# Changing a minibinder against Bacterial toxin 24 domain-containing protein

The target is Bacterial toxin 24 domain-containing protein: MKNSEYKALHDLPKKTKSTHLLCAANGQQANYDGFALLEPSNTFKVIQNRKGHRRTNCLSYMLFHHKSEKMIRIDLNGKPHEGVATPHVHIFDDQHQNGQHAIPLTNLVNYNCTDEIVTSLMEFLKYNNFEISDITIEQPLI

The starting binder is: MEPLSPADRELVDRHEALARRYKREKGRAIFYLYVDLTSRRLARNYSRAIAERFIARAERVERE

Computed backbone of the complex, before any changes:
């Protein structure tokens, strides 16, 4: 998408459909549906991905607008992308080659770079302008 | 007020533009709700100074 479209969607106040979010089980992924509070036809999906390689847990986050329009991916763990080490960010706009270009996560202002699964999910929601005051995030039992 | 960095100025400008759009397209009730939500998020995610700058601009938009 164009950089201006990305920024417009990013700036929308958002809410998750559920206030009780369960983190993905180890090696799995979890999906969280959301919407723009003041424009409910603008729907979003958050993915917490914990699918990893044998030797390291991978943790990444993806935001979609509607079903399939990629907005942003944050890779907290994993292999470097074109010489940019994790944690790094892919922004799916025309200023970042539609997500082909990675930037360091430290370029995001006031972003907490933790890889703890509860805190990192909350940070991703907070950065993307989700209302977080009523959200409870739980770890899976198994 | 101290001058904002270029990045902080752009952030405030974008949110001012969205506030103006909501006032124009959805009316005053939605405008006030957006301003309340956004001022809290800007204070939480950035700084009180940025939130206060946005509030001052939103007060001008309200009078337009």
């Amino acid at each position: 998408m164009k950089n201006s479209e990305y920024k417009a969607l990013h700036d929308l106040p958002k809410k998750t459909k559920s206030t009780h979010l369960l983190c993905a089980a180890n090696g799995q992924q979890a999906n969280y549906d959301g919407f723009a509070l003041l424009e409910p036809s603008n729907t979003f999906k958050v993915i917490q991905n914990r699918k990893g390689h044998r030797r390291t847990n991978c943790l990444s986050y993806m935001l979609f607008h509607h079903k399939s329009e990629k907005m942003i991916r944050i890779d907290l763990n994993g292999k470097p992308h074109e010489g940019v080490a994790t944690p790094h960010v892919h922004i799916f706009d025309d200023q970042h080659q539609n997500g082909q270009h990675a930037i360091p996560l430290t370029n995001l202002v006031n972003y907490n770079c933790t890889d703890e699964i509860v805190t990192s999910l909350m940070e991703f929601l907070k950065y993307n302008n989700f209302e977080i005051s009523d959200i409870t995030i739980e770890q899976p039992l198994i | 007020m101290e001058p904002l960095s270029p990045a902080d100025r752009e952030l405030v400008d974008r949110h001012e533009a969205l506030a103006r759009r909501y006032k124009r397209e959805k009316g005053r009730a939605i405008f006030y709700l957006y301003v309340d939500l956004t001022s809290r998020r800007l204070a939480r995610n950035y700084s009180r100074a940025i939130a206060e700058r946005f509030i001052a601009r939103a007060e001008r938009v309200e009078r337009e």

All structures and binding outcomes here are computational predictions, not experimental observations.

## E10I/I30V

What happens when the binder takes E10I in its first helix and I30V in its second? The pair ranks lower than the starting design, which remains the parent, the best design so far. E10's salt bridge to target K7 disappears, as does I30's contact with target L38. Either loss could be responsible.

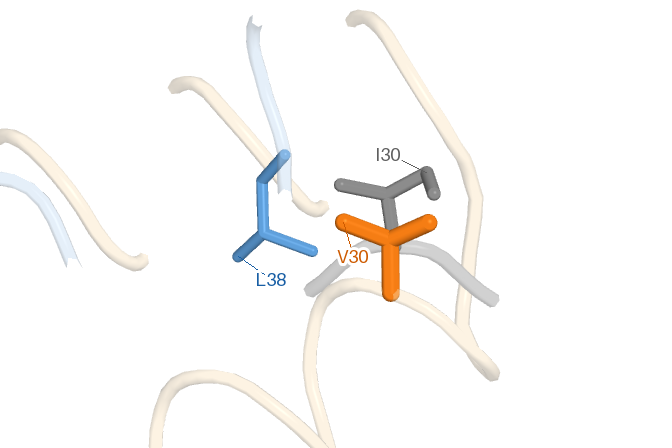
I30V beside target L38, with the old side chain gray, the new one orange and the target blue. These views use one predicted model apiece and draw its polar contacts as dashes; only those that persist from model to model count as bonds in the text.

## I30T

How does threonine fare at binder position 30? I30T is predicted to be beneficial and becomes the parent. Like isoleucine, threonine rests against target L38, so the contacts do not explain the gain. A small, partly polar side chain may suit this spot beside a target loop.

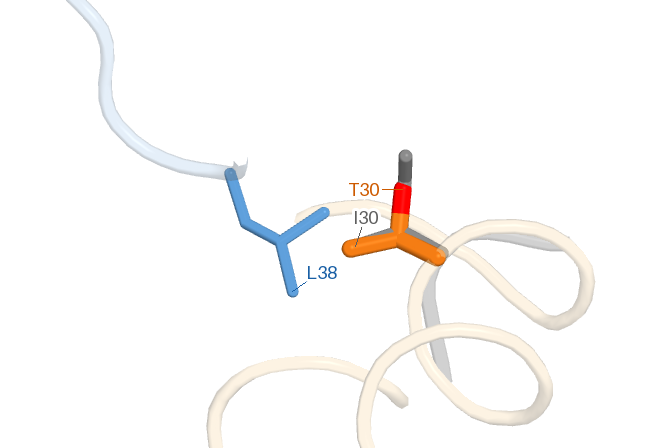
I30T next to target L38.

## R14Y/L18R

What if the first helix trades one arginine for another through R14Y/L18R? The variant comes out far behind in the prediction, with no reliable placement on the target. In the parent, R14 lies against target K7, despite their like charges, and forms a salt bridge with target D11, while L18 grazes target D11 and L12. Losing that bridge or crowding a charge into position 18 may be the cost.

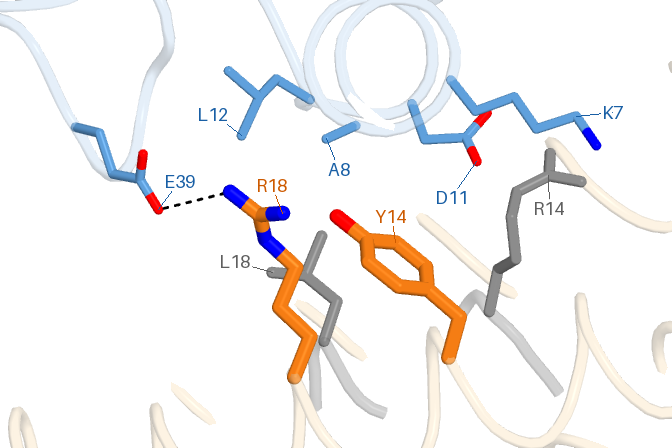
R14Y/L18R with target K7, A8, D11, L12 and E39.

## T30W/L37I

Where does T30W/L37I leave the binder? It scores far below the parent. W30 still meets target L38 and I37 still meets target P13, but binder N45 loses its backbone hydrogen bond to target N110. The new shapes may shift how the second helix sits.

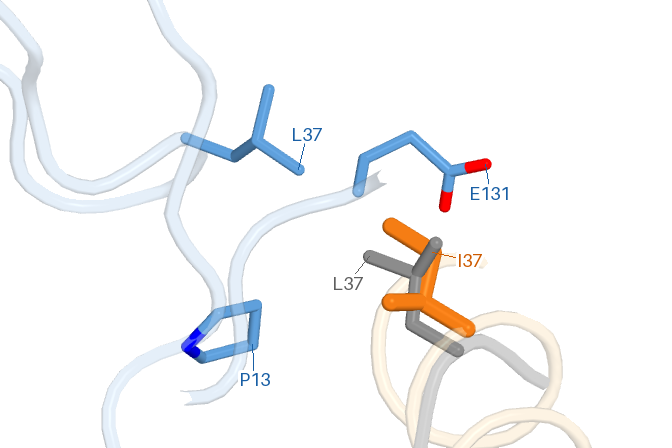
Binder L37I among target P13, L37 and E131.

## Y22K

What does lysine do in place of binder Y22? Y22K is predicted to be strongly deleterious. The tyrosine lies against target L38 and E39 and hydrogen-bonds to E39, whereas the variant finds no convincing bound arrangement. Lysine could in principle pair with glutamate, but charge apparently cannot replace the ring and its hydroxyl.

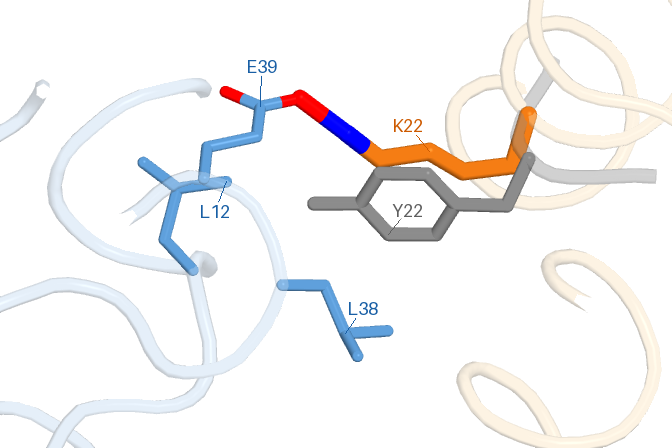
Y22K near target L12, L38 and E39.

## T30W

And T30W by itself? It ranks lower than the parent. Tryptophan keeps the contact with target L38, and binder K26 even gains a hydrogen bond to that residue's backbone, so the trouble may be bulk. The drop is smaller than with T30W/L37I, suggesting that L37I adds to the damage when W30 is present.

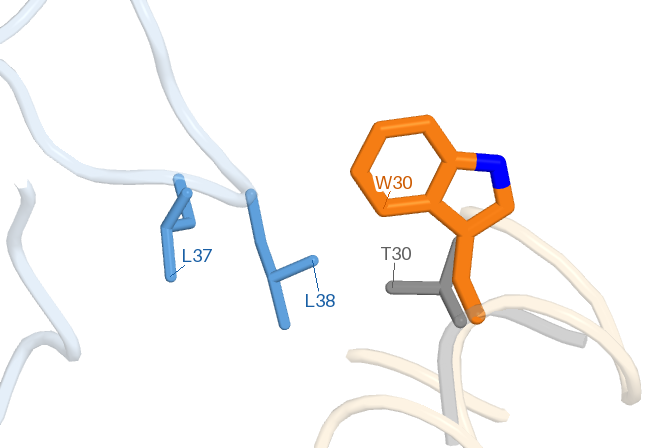
T30W beside target L37 and L38.

## Y34F/L37I

What follows from combining Y34F and L37I in the second helix? This step comes out ahead in the prediction, and both changes enter the parent. F34 touches target P13 and L38 just as tyrosine does, and I37 keeps leucine's contact with P13. Removing a hydroxyl may suit this nonpolar patch, though this step alone cannot divide the credit.

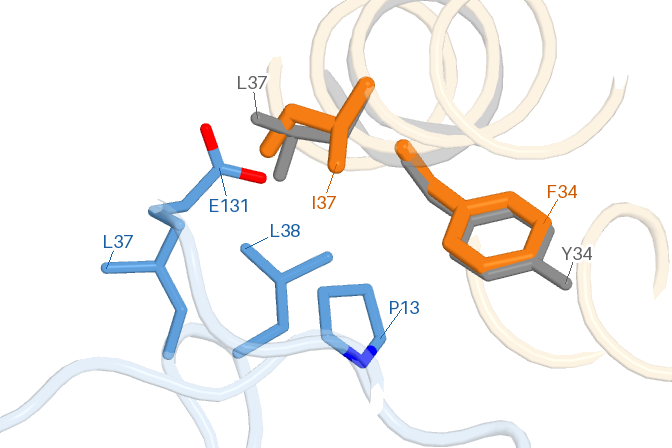
Binder Y34F/L37I with target P13, L37, L38 and E131.

## R14Q/T38I

How does the binder respond to R14Q/T38I? The pair is predicted to be very damaging, and the complex becomes uncertain. Neutral glutamine removes R14's like-charge encounter with target K7, but also its salt bridge to target D11. Binder T38 only brushes target P13, so the bridge is a reasonable suspect, although isoleucine may contribute.

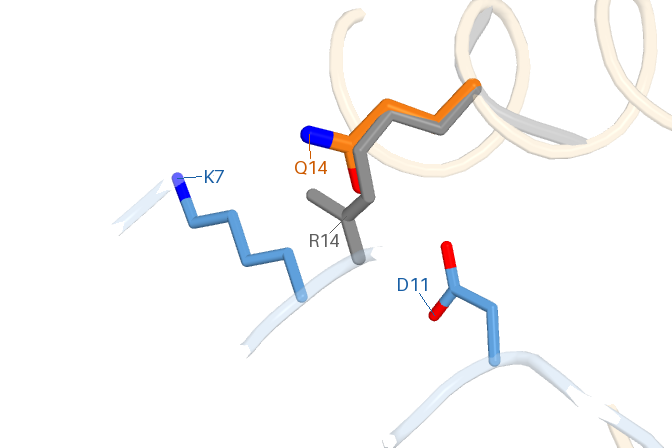
R14Q overlaid on the parent's pose, with target K7 and D11.

## Y22F/T30E

What should we expect from Y22F/T30E? It scores below the parent. F22 contacts target L12, L38 and E39 but cannot hydrogen-bond to E39, and E30 hardly reaches L38. Binder E25 now sits near the like charge of target E39. Farther away, binder R44 leaves target I132, and binder Y46 loses its backbone hydrogen bond to target N110. Either change could lie behind these shifts.

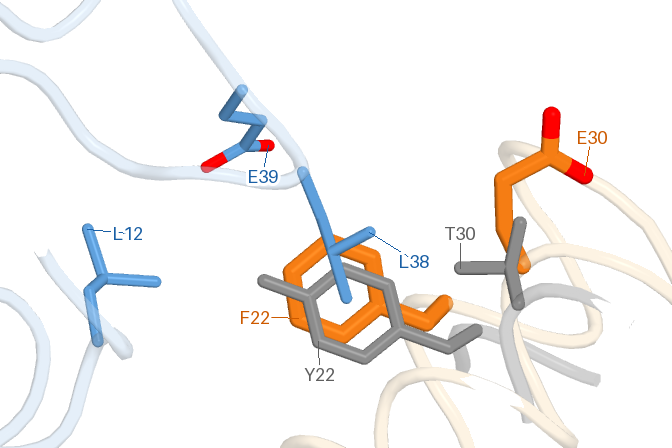
Y22F/T30E with target L12, L38 and E39.

## F34E

What comes of putting glutamate at binder position 34? F34E ranks far lower than the parent. The ring that covers target P13 and L38 is gone, and the binder has no dependable placement. A carboxylate is probably a poor partner for these nonpolar side chains, which cannot make up for the water it would shed.

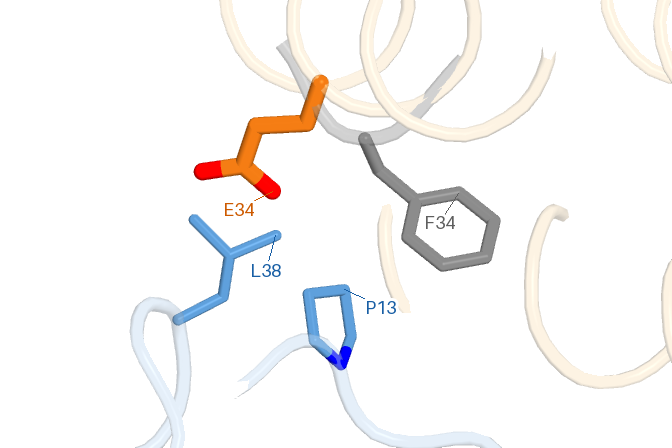
F34E superimposed on the parent's pose, beside target P13 and L38.

## E10Q

How does an amide compare with the acid at binder position 10? E10Q is predicted to be deleterious. Glutamine is about the size of glutamate, yet the salt bridge to target K7 gives way to no lasting contact. This isolated change suggests that the charge matters, consistent with E10I/I30V.

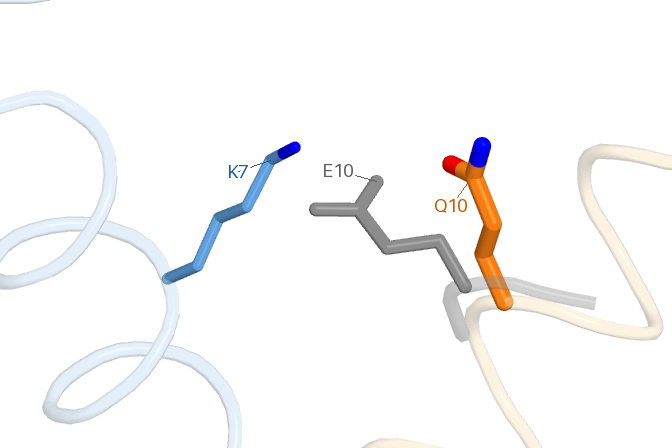
E10Q near target K7.

## Y22R/K26V

What is the effect of Y22R/K26V on the first helix? The variant scores far below the parent and has no clear seat on the target. Binder K26 only skims target L38 and E39, while Y22 engages both. Given Y22K, exchanging the ring for a flexible cation is the likelier cause, though valine's part is not isolated.

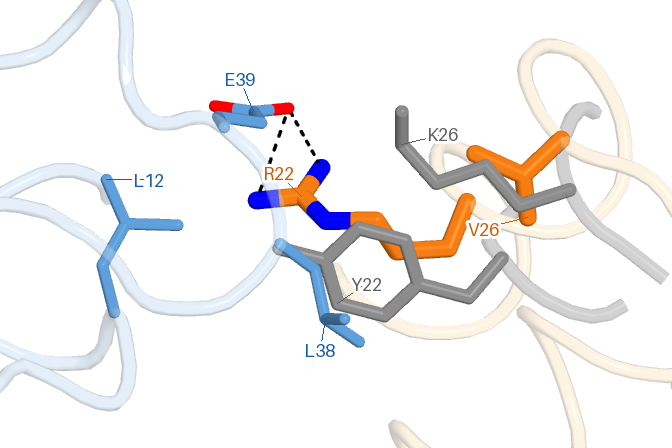
Y22R/K26V with target L12, L38 and E39.

## R41L

What if leucine replaces binder R41? R41L is predicted to be advantageous and is carried forward. Arginine's hydrogen bond to target N129 goes, but leucine stays against N129 and also reaches target P13. Binder R40 gains a salt bridge to target E131, and binder R44 gains hydrogen bonds to the backbone of target K126 and F130. A compact nonpolar residue may let the helix settle where its neighbors can engage.

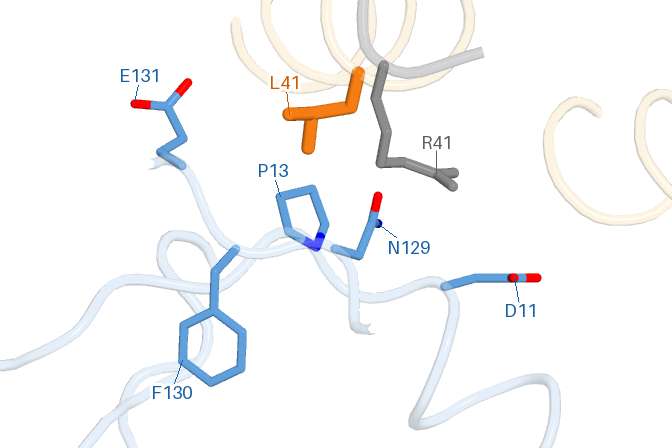
R41L among target D11, P13, N129, F130 and E131.

## H15F/Y46R

How does this parent take H15F/Y46R? The pair comes out far behind in the prediction. F15 retains histidine's contact with target D11. R46, however, gives up tyrosine's contact with target V109 and its backbone hydrogen bond to target N110, merely grazing target H10 and Y127. Binder R44 also loses its hold on target K126 and F130. The losses point toward Y46R without clearing H15F.

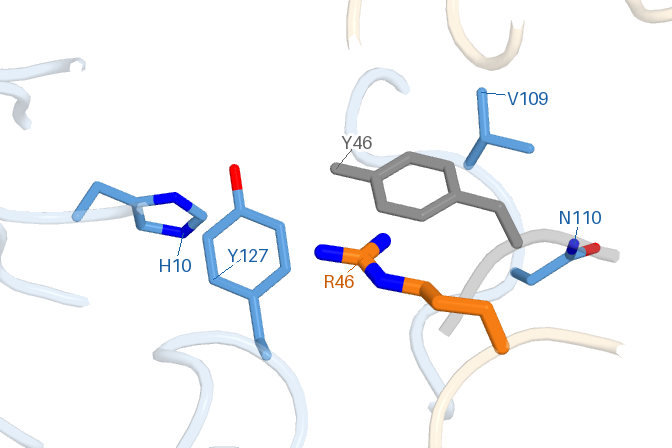
Y46R with target H10, V109, N110 and Y127.

## I37G/L41M

What happens around target P13 when the binder takes I37G/L41M? The step is predicted to be strongly deleterious, leaving no well-defined complex. In the parent, I37 and L41 both rest on P13, and L41 also meets target N129. Glycine removes a side chain and tends to loosen helices, while methionine is more flexible than leucine. Either could disturb the fit.

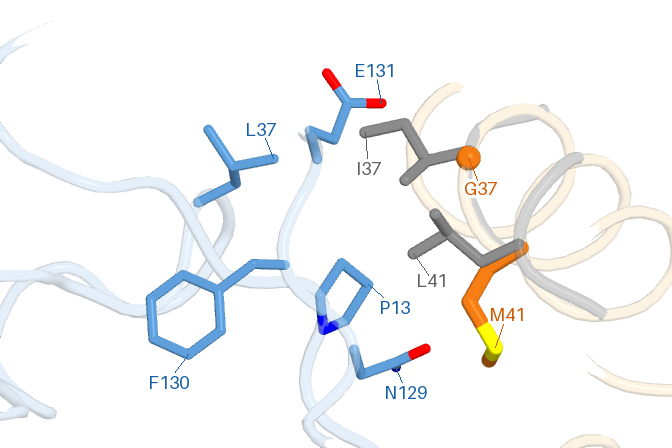
I37G/L41M laid over the parent's pose, with target P13, L37, N129, F130 and E131.

## F34Y

What does returning binder position 34 to tyrosine do? F34Y ranks far lower than the parent, and its placement is unresolved. Only a hydroxyl is added to the ring that meets target P13 and L38. Earlier parents accommodate Y34, so the contacts alone do not explain so large a drop. Perhaps the interface with I37 and L41 leaves less room for a polar tip.

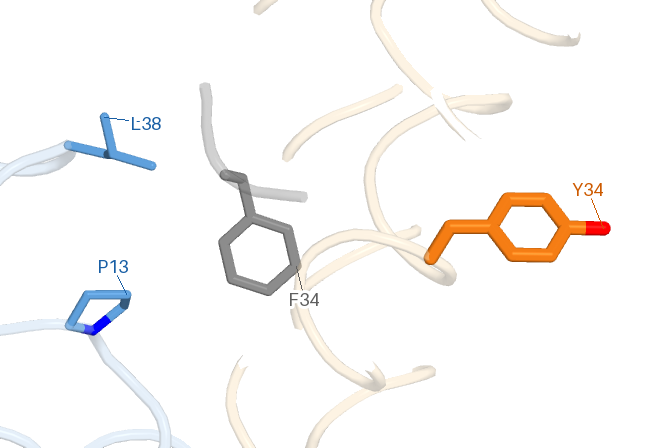
F34Y overlaid on the parent's pose, next to target P13 and L38.

## R21L/Y46I

Where does R21L/Y46I, one change in each helix, land? It scores far below the parent, with no trustworthy bound geometry. Leucine cannot keep R21's salt bridge to target E39, and isoleucine replaces the ring lying against target V109. Y46's backbone hydrogen bond to target N110 may also depend on that fit. The two effects cannot be separated.

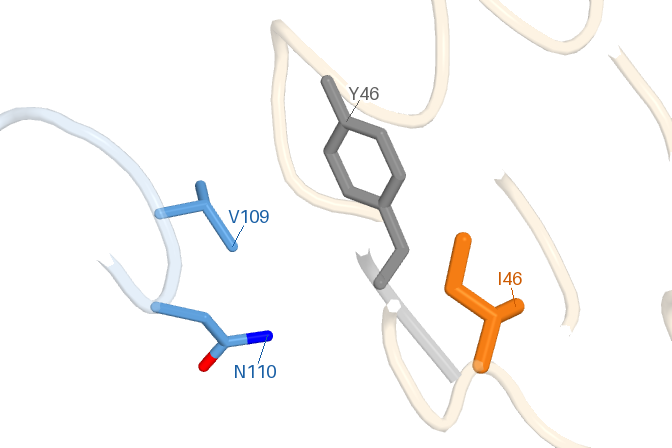
Y46I superimposed on the parent's pose, with target V109 and N110.

## K26A/N45D

What about K26A/N45D? The pair is predicted to be highly damaging, and the binder's position becomes uncertain. K26 touches target L38 and E39 only lightly. N45 does more, making a backbone hydrogen bond to target N110, leaning on target K126 and hydrogen-bonding to K126's backbone. Aspartate lacks asparagine's side-chain donor and may repel a backbone carbonyl, though K26A could share the blame.

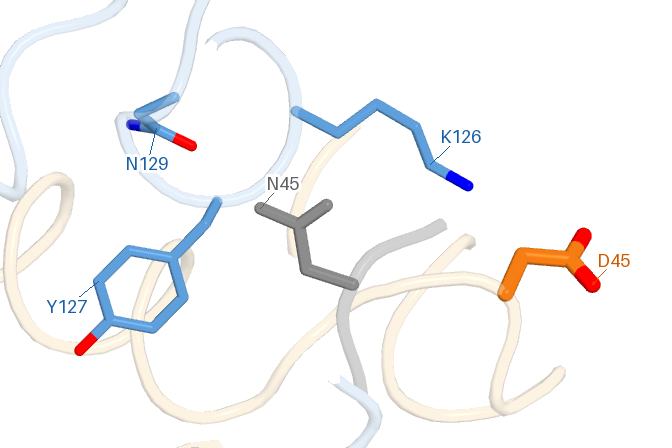
N45D laid over the parent's pose, with target K126, Y127 and N129.

## F34R

How does arginine fare at binder position 34? F34R comes out far behind in the prediction. Phenylalanine's contacts with target P13 and L38 give way to an ill-defined complex. Since glutamate and tyrosine also rank far below phenylalanine, this site appears to prefer a wholly nonpolar side chain.

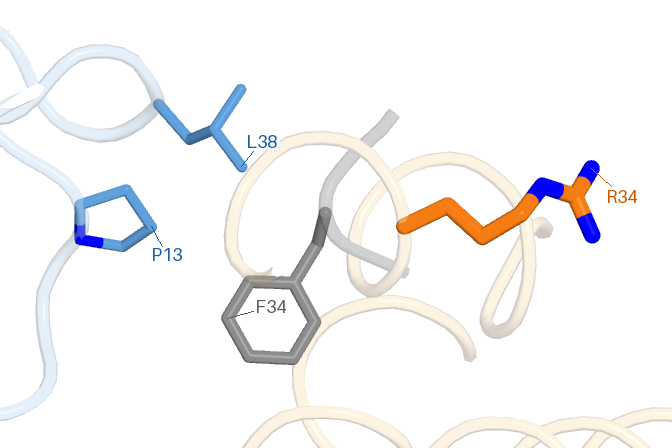
F34R overlaid on the parent's pose, near target P13 and L38.

## What this target wants from a binder

The best design carries I30T/Y34F/L37I/R41L. It ranks far higher than the start, and its interface is predicted with confidence.

Its sequence is: MEPLSPADRELVDRHEALARRYKREKGRATFYLFVDITSRLLARNYSRAIAERFIARAERVERE

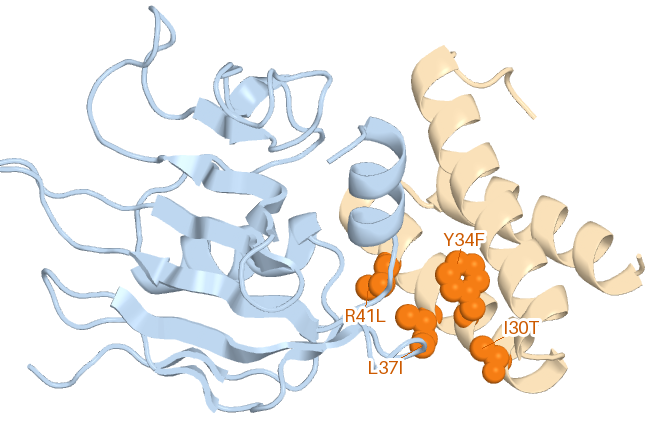
The whole final complex, with the target pale blue, the binder pale orange and the side chains that differ from the start as orange spheres.

The predictions favor a nonpolar center on the binder's second helix, with F34, I37 and L41 gathered around target P13, and L33 and F34 against target L38. Single changes support phenylalanine at 34 and leucine at 41, whereas isoleucine at 37 is never introduced alone. At binder position 30, small threonine is preferred to isoleucine or tryptophan.

Along the first helix, the favored design matches the target's charges: binder E10 pairs with target K7, binder R14 with target D11, and binder R21 with target E39. Only E10 is tested in isolation. Binder H15 and L18 also touch target D11, and binder Y22 offers a ring to target L38 and a hydrogen bond to target E39.

Farther along the second helix, the predictions favor keeping a polar network. Binder R40 pairs with target E131, binder R44 and N45 donate hydrogen bonds to the target's backbone, and aromatic binder Y46 lies beside target V109 and N110.

The predictions argue against a charge or hydroxyl at binder position 34, a cation in place of Y22, great bulk at 30 and loss of the acid at 10. On the less direct evidence of paired changes, they also disfavor glycine at 37, aspartate at 45, and giving up R14, R21 or Y46.